# Nanobody design against a DUF6966 domain-containing protein

The target is a DUF6966 domain-containing protein from Enterobacteriaceae, and the sequence used may represent a single domain of it. Its site combines helical residues with neighbouring loops, offering both polar and hydrophobic side chains. The binder is a nanobody with three binding loops, CDR1 to CDR3. All structures and outcomes described here come from a structure prediction model, and none has been tested experimentally.

Target sequence: MKSDIQVLLNKIIELLVSCNESVWSKKLIYFREQLDSDYEQALLGIRSIFAGAGSFNDLILQNNGKMLREENNALNRLQDELYSLTKAEISARNI

Starting nanobody: DVQLVESGGGLVQPGGSLRLSCAASESIAGINKMAWYRQGPGEQRELVAVIRIGVPPEYADSVKGRFTISRDNAKNMVYLLMSNLRPEDTAVYYCNRGVGDPWGQGTQVTVSS

Structure prediction before any mutation:
């Protein structure tokens, strides 16, 4: 479970960096490190980024105002996997 | 979880228009982003149009100038007005915020000469 979340975060971070999305890539790097130091706090933190205005769920990858088709499709799939896995892990730990 | 029900699809000729509707089971007023996606035969689901509070809507290049996304928070509805439809627009259309909610069954749009 932890290793699967780490793999997903690495894939998302690589995608965000490739699209020059430094704000979210830095936030995800923080959570990746936190998975090793405080696993349950990291899970709760990751879940929280999918809620509210300006959240990770609201992110649209663009270059010069043009929506990046394949990158946004890939991001959506990876976000869905991360959300689902994090939600399952939180439920299993009853936290 | 917000349940989403898409409707308004159908069979139209090239150049025709359709208005798709998306009914949400709960208030969408607190949801910043709503979007329409589509999935053509044998294709992966792709992002078509995005509406976020406080900024202009955004569109995939293939539909820009032809499609208009809107939302009615009071009615918990999201809309996609499609004009000048092309055979390439044939797909099942879905609305969603992208993550966290179940995908609906979608609504079929078929553009055929």
């Amino acid at each position: 479970m932890k290793s699967d979340i780490q793999v997903l975060l690495n894939k998302i971070i690589e995608l965000l960096v490739s699209c020059n999305e430094s704000v979210w890539s830095k936030k995800l790097i923080y959570f990746r490190e936190q998975l090793d130091s405080d696993y349950e706090q990291a899970l709760l933190g990751i879940r929280s980024i999918f809620a509210g205005a300006g959240s990770f769920n609201d992110l649209i990858l663009q270059n010069n105002g043009k929506m990046l088709r394949e990158e946004n499709n890939a991001l959506n799939r990876l976000q869905d996997e991360l959300y689902s896995l994090t939600k399952a892990e939180i439920s299993a730990r009853n936290i | 979880d917000v349940q989403l029900v898409e409707s308004g699809g159908g069979l139209v000729q090239p150049g025709g228009s359709l208005r798709l509707s998306c009914a949400a089971s709960e208030s969408i007023a607190g949801i910043n982003k709503m979007a329409w996606y589509r999935q053509g035969p044998g294709e992966q689901r792709e992002l078509v149009a995005v509406i976020r509070i406080g900024v202009p809507p955004e569109y995939a290049d293939s539909v820009k100038g032809r499609f208009t996304i809107s939302r009615d928070n009071a009615k918990n509805m999201v809309y996609l007005l499609m004009s000048n439809l092309r055979p390439e627009d044939t797909a099942v259309y879905y609305c969603n915020r992208g993550v966290g909610d179940p995908w609906g069954q979608g609504t079929q749009v078929t553009v055929s000469s």

Residues are numbered sequentially along each chain, not by an antibody scheme. In the starting complex, CDR1 meets the target's Asn57 and Asp58, CDR2 lies by its Ile60 and Gln62, and CDR3 reaches its Phe50, Gln79, Asp80 and Tyr83. The framework contacts the target's Lys66 and Arg69, among others. Every mutation is in the binder, and each variant is compared with the parent sequence, the best design up to that point.

## Position 58 in CDR2

Mutating glutamate 58 to phenylalanine together with glycine 98 to tyrosine is predicted to diminish binding. In the parent, the binder's Glu58 hydrogen-bonds to the target's Gln62, and the backbone of Gly98, in CDR3, bonds to the target's Asn76. With the aromatic rings in place, the model cannot position the nanobody reliably. Either ring may be too bulky for its surroundings.

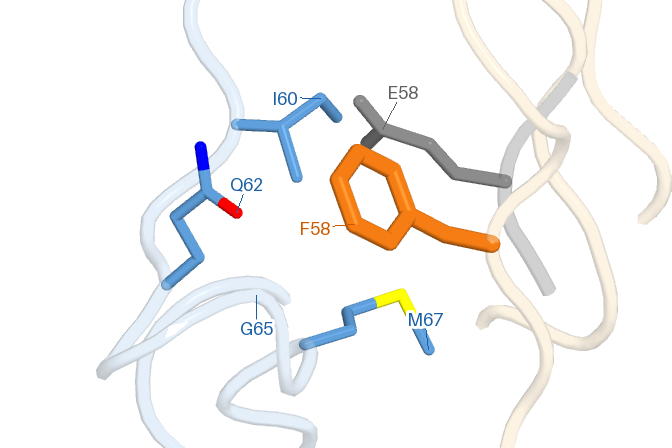
Glutamate 58 to phenylalanine near target Ile60, Gln62 and Met67, with the old side chain in gray, the new one in orange and target residues in blue. Throughout, dashed lines are the polar contacts of just the one model drawn; the text goes by what most predictions agree on, which may be fewer bonds.

The single mutation of glutamate 58 to methionine gives a better predicted binder. The hydrogen bond to the target's Gln62 gives way to packing against its Ile60, Gln62 and Met67. This patch is largely hydrophobic, so a flexible, nonpolar side chain probably suits it better than a carboxylate, which is costly to strip of water. The variant becomes the parent sequence.

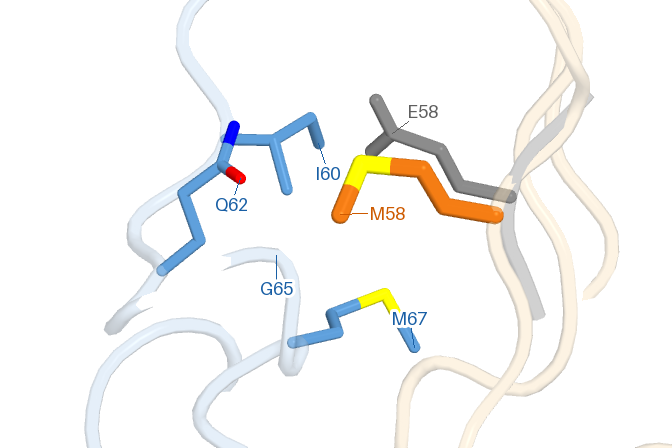
Glutamate 58 to methionine beside target Ile60, Gln62 and Met67.

## CDR3 and the helical surface

A variant with valine 99 to phenylalanine and glycine 100 to phenylalanine ranks worse. The binder's Val99 packs against the target's Phe50, Gln79, Asp80 and Tyr83, and its backbone hydrogen-bonds to the target's Asn57. Phe99 keeps the packing but loses that bond, while Phe100 covers target Phe50, Asn57 and Tyr83 where glycine hardly made contact. The added aromatic surface may come at the price of a displaced backbone.

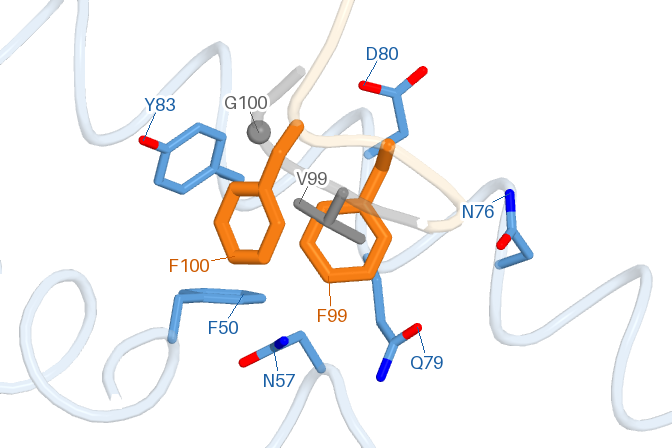
Valine 99 and glycine 100, each to phenylalanine, near target Phe50, Asn57 and Tyr83.

Changing arginine 97 to glutamine and valine 99 to serine leaves the ranking about level. Position 97 only grazes the target's Asn57 in either form. Ser99 retains most of valine's packing and the backbone bond to Asn57, and adds hydrogen bonding to the side chain and backbone of the target's Asp80. Elsewhere, the binder's Tyr37 gains contact with target Asn76, while Gly98 loses its bond to that residue. Gains and losses may cancel, and the parent is retained.

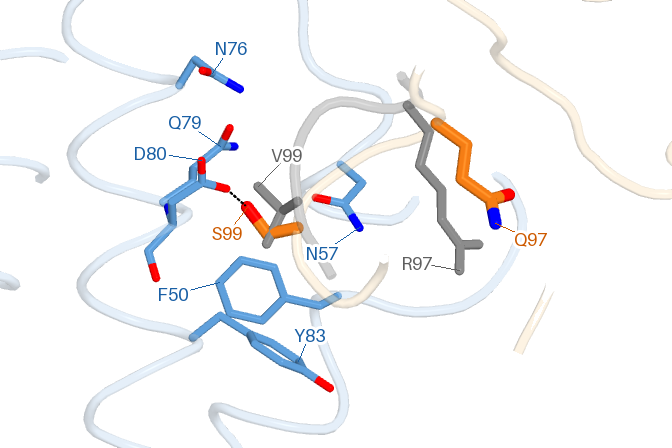
Valine 99 to serine and arginine 97 to glutamine, with target Asn57, Gln79, Asp80 and Tyr83.

## The contacts around target Asn57 and Asp58

With lysine 33 to alanine and methionine 58 to leucine, the nanobody is far less likely to bind, by the model. The parent's Lys33, in CDR1, hydrogen-bonds to the backbone of the target's Asn57 and lies against its Asp58 and Ile60. Alanine cannot reach as far, and branched leucine may fit the methionine's patch differently. No dependable binding pose emerges, and this pair alone cannot show which mutation is responsible.

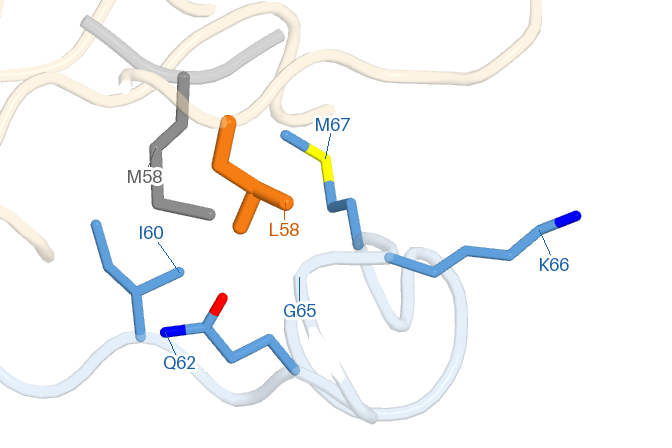
Methionine 58 to leucine near target Ile60, Gln62 and Met67.

Asparagine 32 to serine, also in CDR1, makes no appreciable difference to predicted binding. Serine gives up some packing on the target's Asp58 but still hydrogen-bonds to it and touches the target's Ala53. A smaller polar residue appears adequate here, though the parent keeps asparagine.

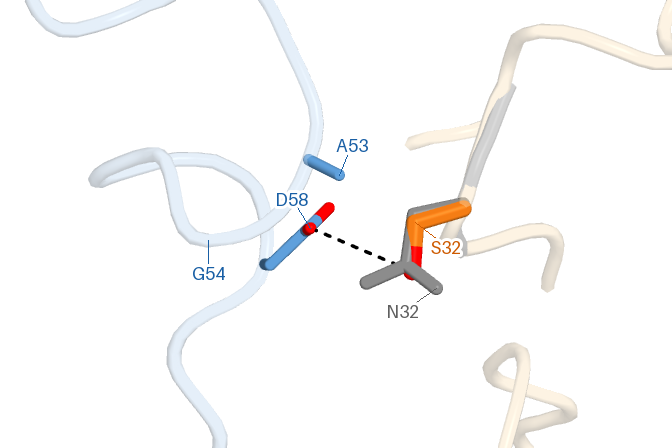
Asparagine 32 to serine beside target Ala53 and Asp58.

Combining asparagine 32 to tyrosine with arginine 97 to tyrosine yields a poorer predicted binder. Tyr32 touches the target's Ala53 but no longer engages its Asp58, and Tyr97 stays as marginal to the interface as the arginine was. The binder also loses the Gly98 bond to target Asn76 and the Val99 packing on target Asp80. The rings seem to disturb existing contacts while offering little in return.

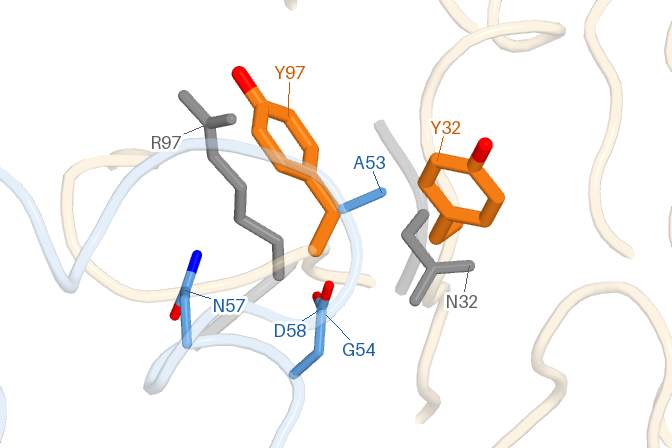
Asparagine 32 and arginine 97, each to tyrosine, near target Ala53, Asn57 and Asp58.

On its own, lysine 33 to serine is predicted to diminish binding sharply. The model again finds no reliable placement for the nanobody. Serine can donate a hydrogen bond, but it lacks the length that lets lysine lie along the target's Asp58 and Ile60 and reach the backbone of Asn57. It also lacks a positive charge to complement Asp58. Losing this lysine could therefore account for the earlier alanine result without any contribution from Leu58.

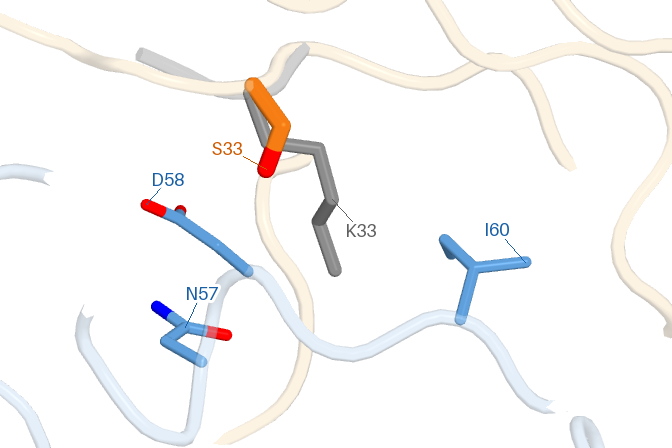
Lysine 33 to serine, laid onto the parent's pose, with target Asn57, Asp58 and Ile60.

The pairing of arginine 52 to glycine and glycine 100 to leucine ranks far worse. The binder's Arg52, in CDR2, hydrogen-bonds to the backbone of the target's Asp58 and packs on its Ile60, whereas glycine makes no stable contact. Leu100 gains packing on target Phe50 and Tyr83, but Gly98 loses its bond to target Asn76. Removal of the CDR2 anchor is a plausible cause, although the leucine may share responsibility.

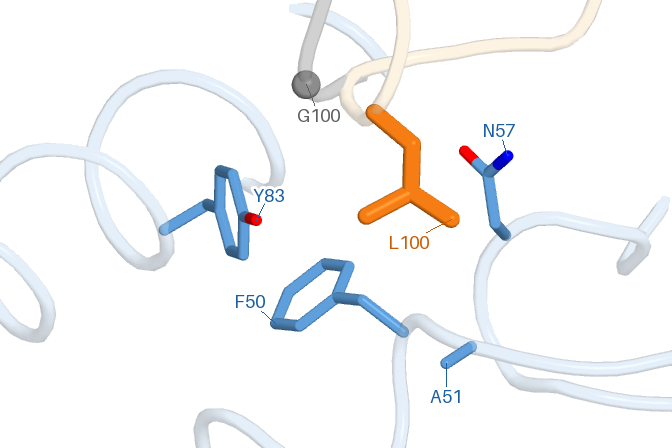
Glycine 100 to leucine near target Phe50, Asn57 and Tyr83.

## CDR3 and the neighbouring binder loops

Valine 99 to serine, this time with aspartate 101 to threonine, is predicted to boost binding. Ser99 keeps the backbone bond to the target's Asn57 and packs on its Phe50, Gln79 and Tyr83. It also hydrogen-bonds to the Asp80 side chain and the backbone of Gln79 and Asp80, which valine's side chain cannot do. The binder's Leu47 and Ala60 gain contacts with target Arg69, although its Arg38 comes close to that like charge and Gly98 loses its bond to target Asn76.

Position 101 has no lasting target contact before or after, but removing its negative charge might help indirectly near an acidic site. Since Ser99 brought no net gain alongside Gln97, the credit belongs to the pair. Both mutations enter the parent sequence.

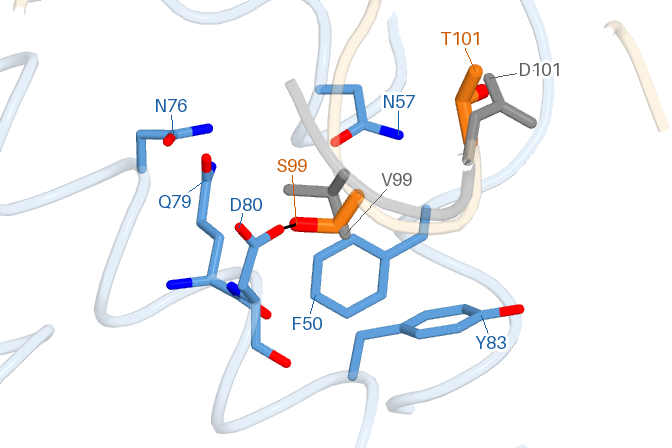
Valine 99 to serine and aspartate 101 to threonine, with target Phe50, Gln79, Asp80 and Tyr83.

In this new parent, asparagine 32 to serine again ranks about the same. Serine now loses the hydrogen bond to the target's Asp58 and scarcely reaches it. The binder's Lys33 backbone and an Arg97 salt bridge engage Asp58 instead, which may compensate. Asparagine remains in place.

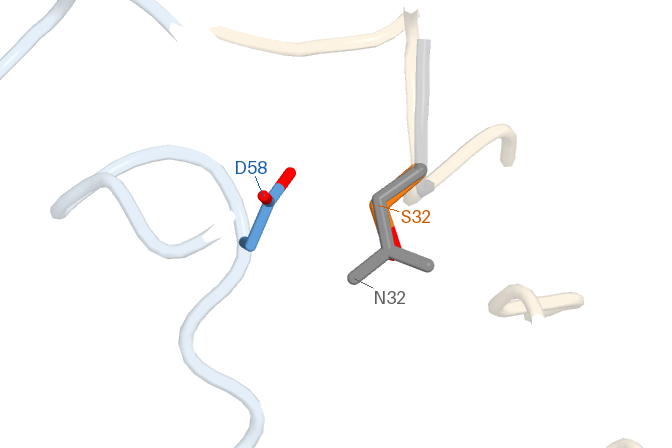
Asparagine 32 to serine beside target Asp58.

Introducing glycine 98 to lysine and glycine 100 to proline makes binding less likely, by the model. Where glycine had little contact, Lys98 packs on the target's Asn57, Asn76 and Gln79, bonds to the Asn76 backbone and forms a salt bridge with Asp80. Pro100 rests on target Tyr83. These gains do not explain the outcome. Replacing both glycines may strain CDR3, and the binder does lose Lys33 packing on target Ile60 and the Leu47 bond to target Arg69.

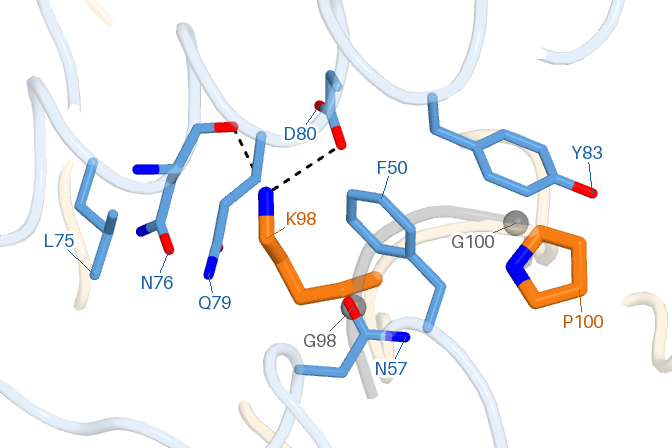
Glycine 98 to lysine and glycine 100 to proline, near target Asn76, Asp80 and Tyr83.

Tyrosine 59 to phenylalanine, with the reversion of serine 99 to valine, produces a poorer predicted binder. Position 59, in CDR2, only brushes the target's Met67 with either ring. Val99 still packs against the helical surface but forfeits serine's hydrogen bonds to target Gln79 and Asp80. This is consistent with a useful hydroxyl at position 99, although the one removed from Tyr59 could also matter.

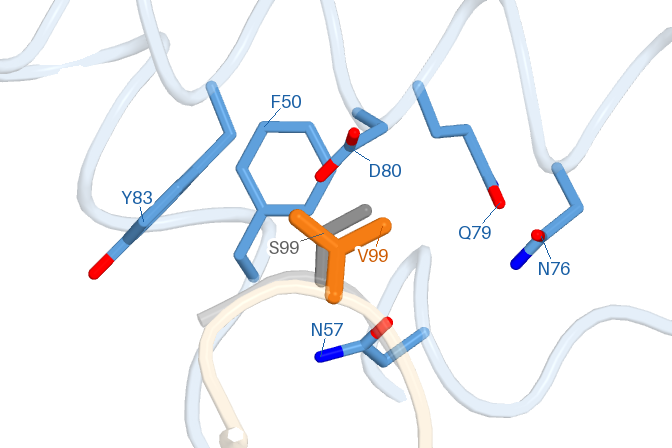
Serine 99 to valine among target Phe50, Gln79, Asp80 and Tyr83.

When tyrosine 59 to phenylalanine accompanies glycine 100 to valine, the variant ranks worse. Phe59 remains peripheral, and Val100 adds packing on the target's Phe50 and Tyr83, so the contacts offer no clear explanation. Phenylalanine, leucine, proline and valine at position 100 have each appeared in a lower-ranked variant. This suggests a preference for glycine, but each came with a second mutation.

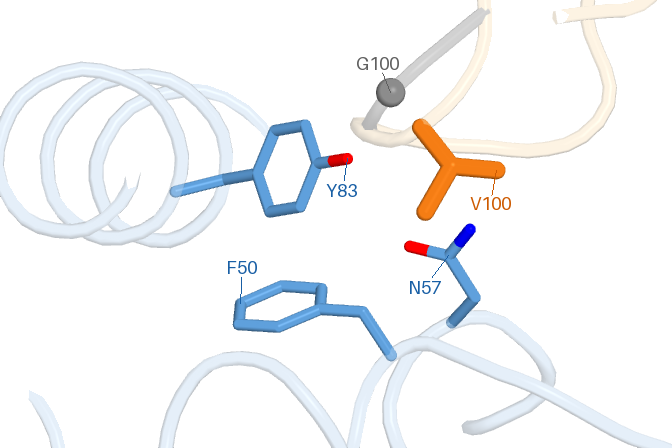
Glycine 100 to valine near target Phe50, Asn57 and Tyr83.

Serine 99 to asparagine alone is predicted to diminish binding. Asparagine keeps the backbone bond to the target's Asn57 and finds a hydrogen bond to the backbone of its Phe50, but loses serine's contacts with Gln79, Asp80 and Tyr83. Polarity is apparently not sufficient, as the longer amide seems unable to sit where the compact hydroxyl does.

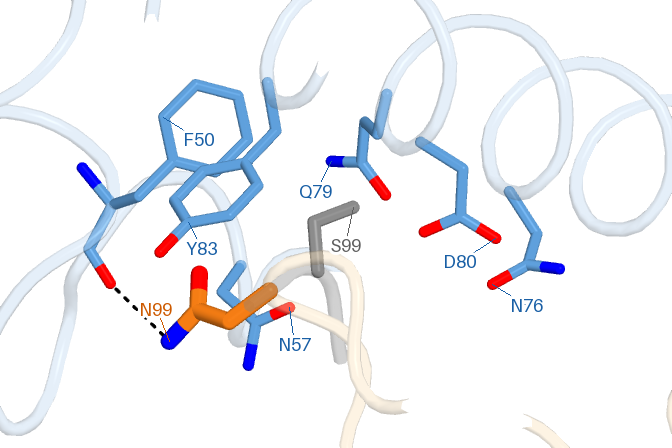
Serine 99 to asparagine, with target Phe50, Asn57, Gln79 and Asp80.

## The loops flanking the centre of the site

Methionine 34 to leucine together with arginine 52 to histidine ranks better. Position 34, in CDR1, stays out of stable contact with the target, so any effect is probably internal to the nanobody. His52 preserves the hydrogen bond to the backbone of the target's Asp58, which glycine had lost. It no longer packs on target Ile60, but the binder's Met58 regains contact there, while its Gln44 parts from target Arg77. A more rigid side chain may make the same bond at lower cost, though the two mutations are not tested separately. Both are carried forward.

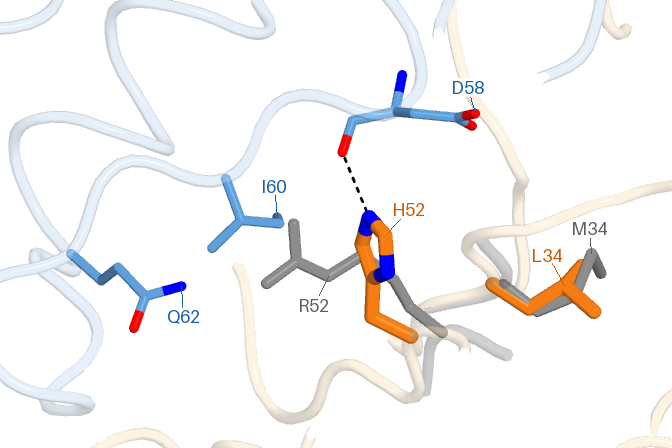
Arginine 52 to histidine and methionine 34 to leucine, with target Asp58, Ile60 and Gln62.

Glycine 98 to leucine leaves the nanobody much less likely to bind, by the model. The glycine makes only glancing contact with the target's Asn57, yet its replacement leaves no trustworthy pose. Together with the tyrosine and lysine variants, this suggests that CDR3 needs glycine's small size or backbone freedom here.

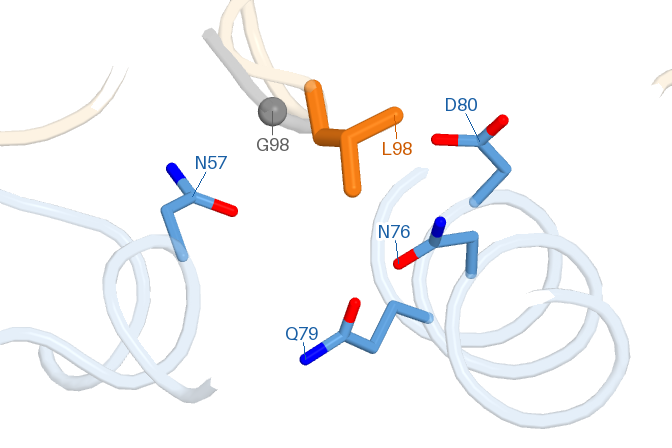
Glycine 98 to leucine near target Asn57, Asn76, Gln79 and Asp80.

## The complete interface

The best design carries methionine 34 to leucine, arginine 52 to histidine, glutamate 58 to methionine, valine 99 to serine and aspartate 101 to threonine. It ranks far better than the starting nanobody, and its interface is predicted with confidence.

Final nanobody: DVQLVESGGGLVQPGGSLRLSCAASESIAGINKLAWYRQGPGEQRELVAVIHIGVPPMYADSVKGRFTISRDNAKNMVYLLMSNLRPEDTAVYYCNRGSGTPWGQGTQVTVSS

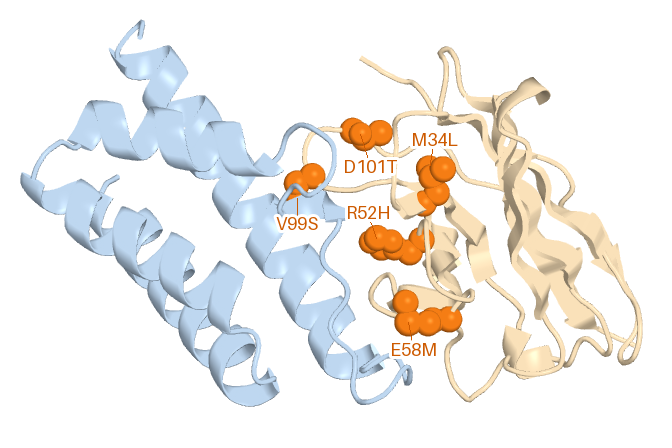
The final complex, with the target in pale blue, the binder in pale orange and the side chains that differ from the start as orange spheres.

The predictions favor a binder that surrounds the target's Asn57 and Asp58 with polar partners. Lysine at binder position 33 has the strongest support, with histidine at 52 bonding to the Asp58 backbone, arginine at 97 forming a salt bridge, and asparagine or serine at 32. The target's Ile60 and Met67 suit a flexible hydrophobic residue, methionine at 58, while its Gln79 and Asp80 suit a small hydroxyl, serine at 99, in a design that also has Leu34 and Thr101. In the framework, Glu46 and Asp61 pair with the target's Arg69 and Lys66, and Leu47 packs on its Met67, although these positions were not varied.

The predictions disfavor shortening Lys33, adding a side chain at Gly98 and placing asparagine at 99. Evidence from paired mutations also argues against removing the side chain at 52, replacing Gly100 or Tyr59, and adding large aromatic residues to the loops, even where they create new contacts.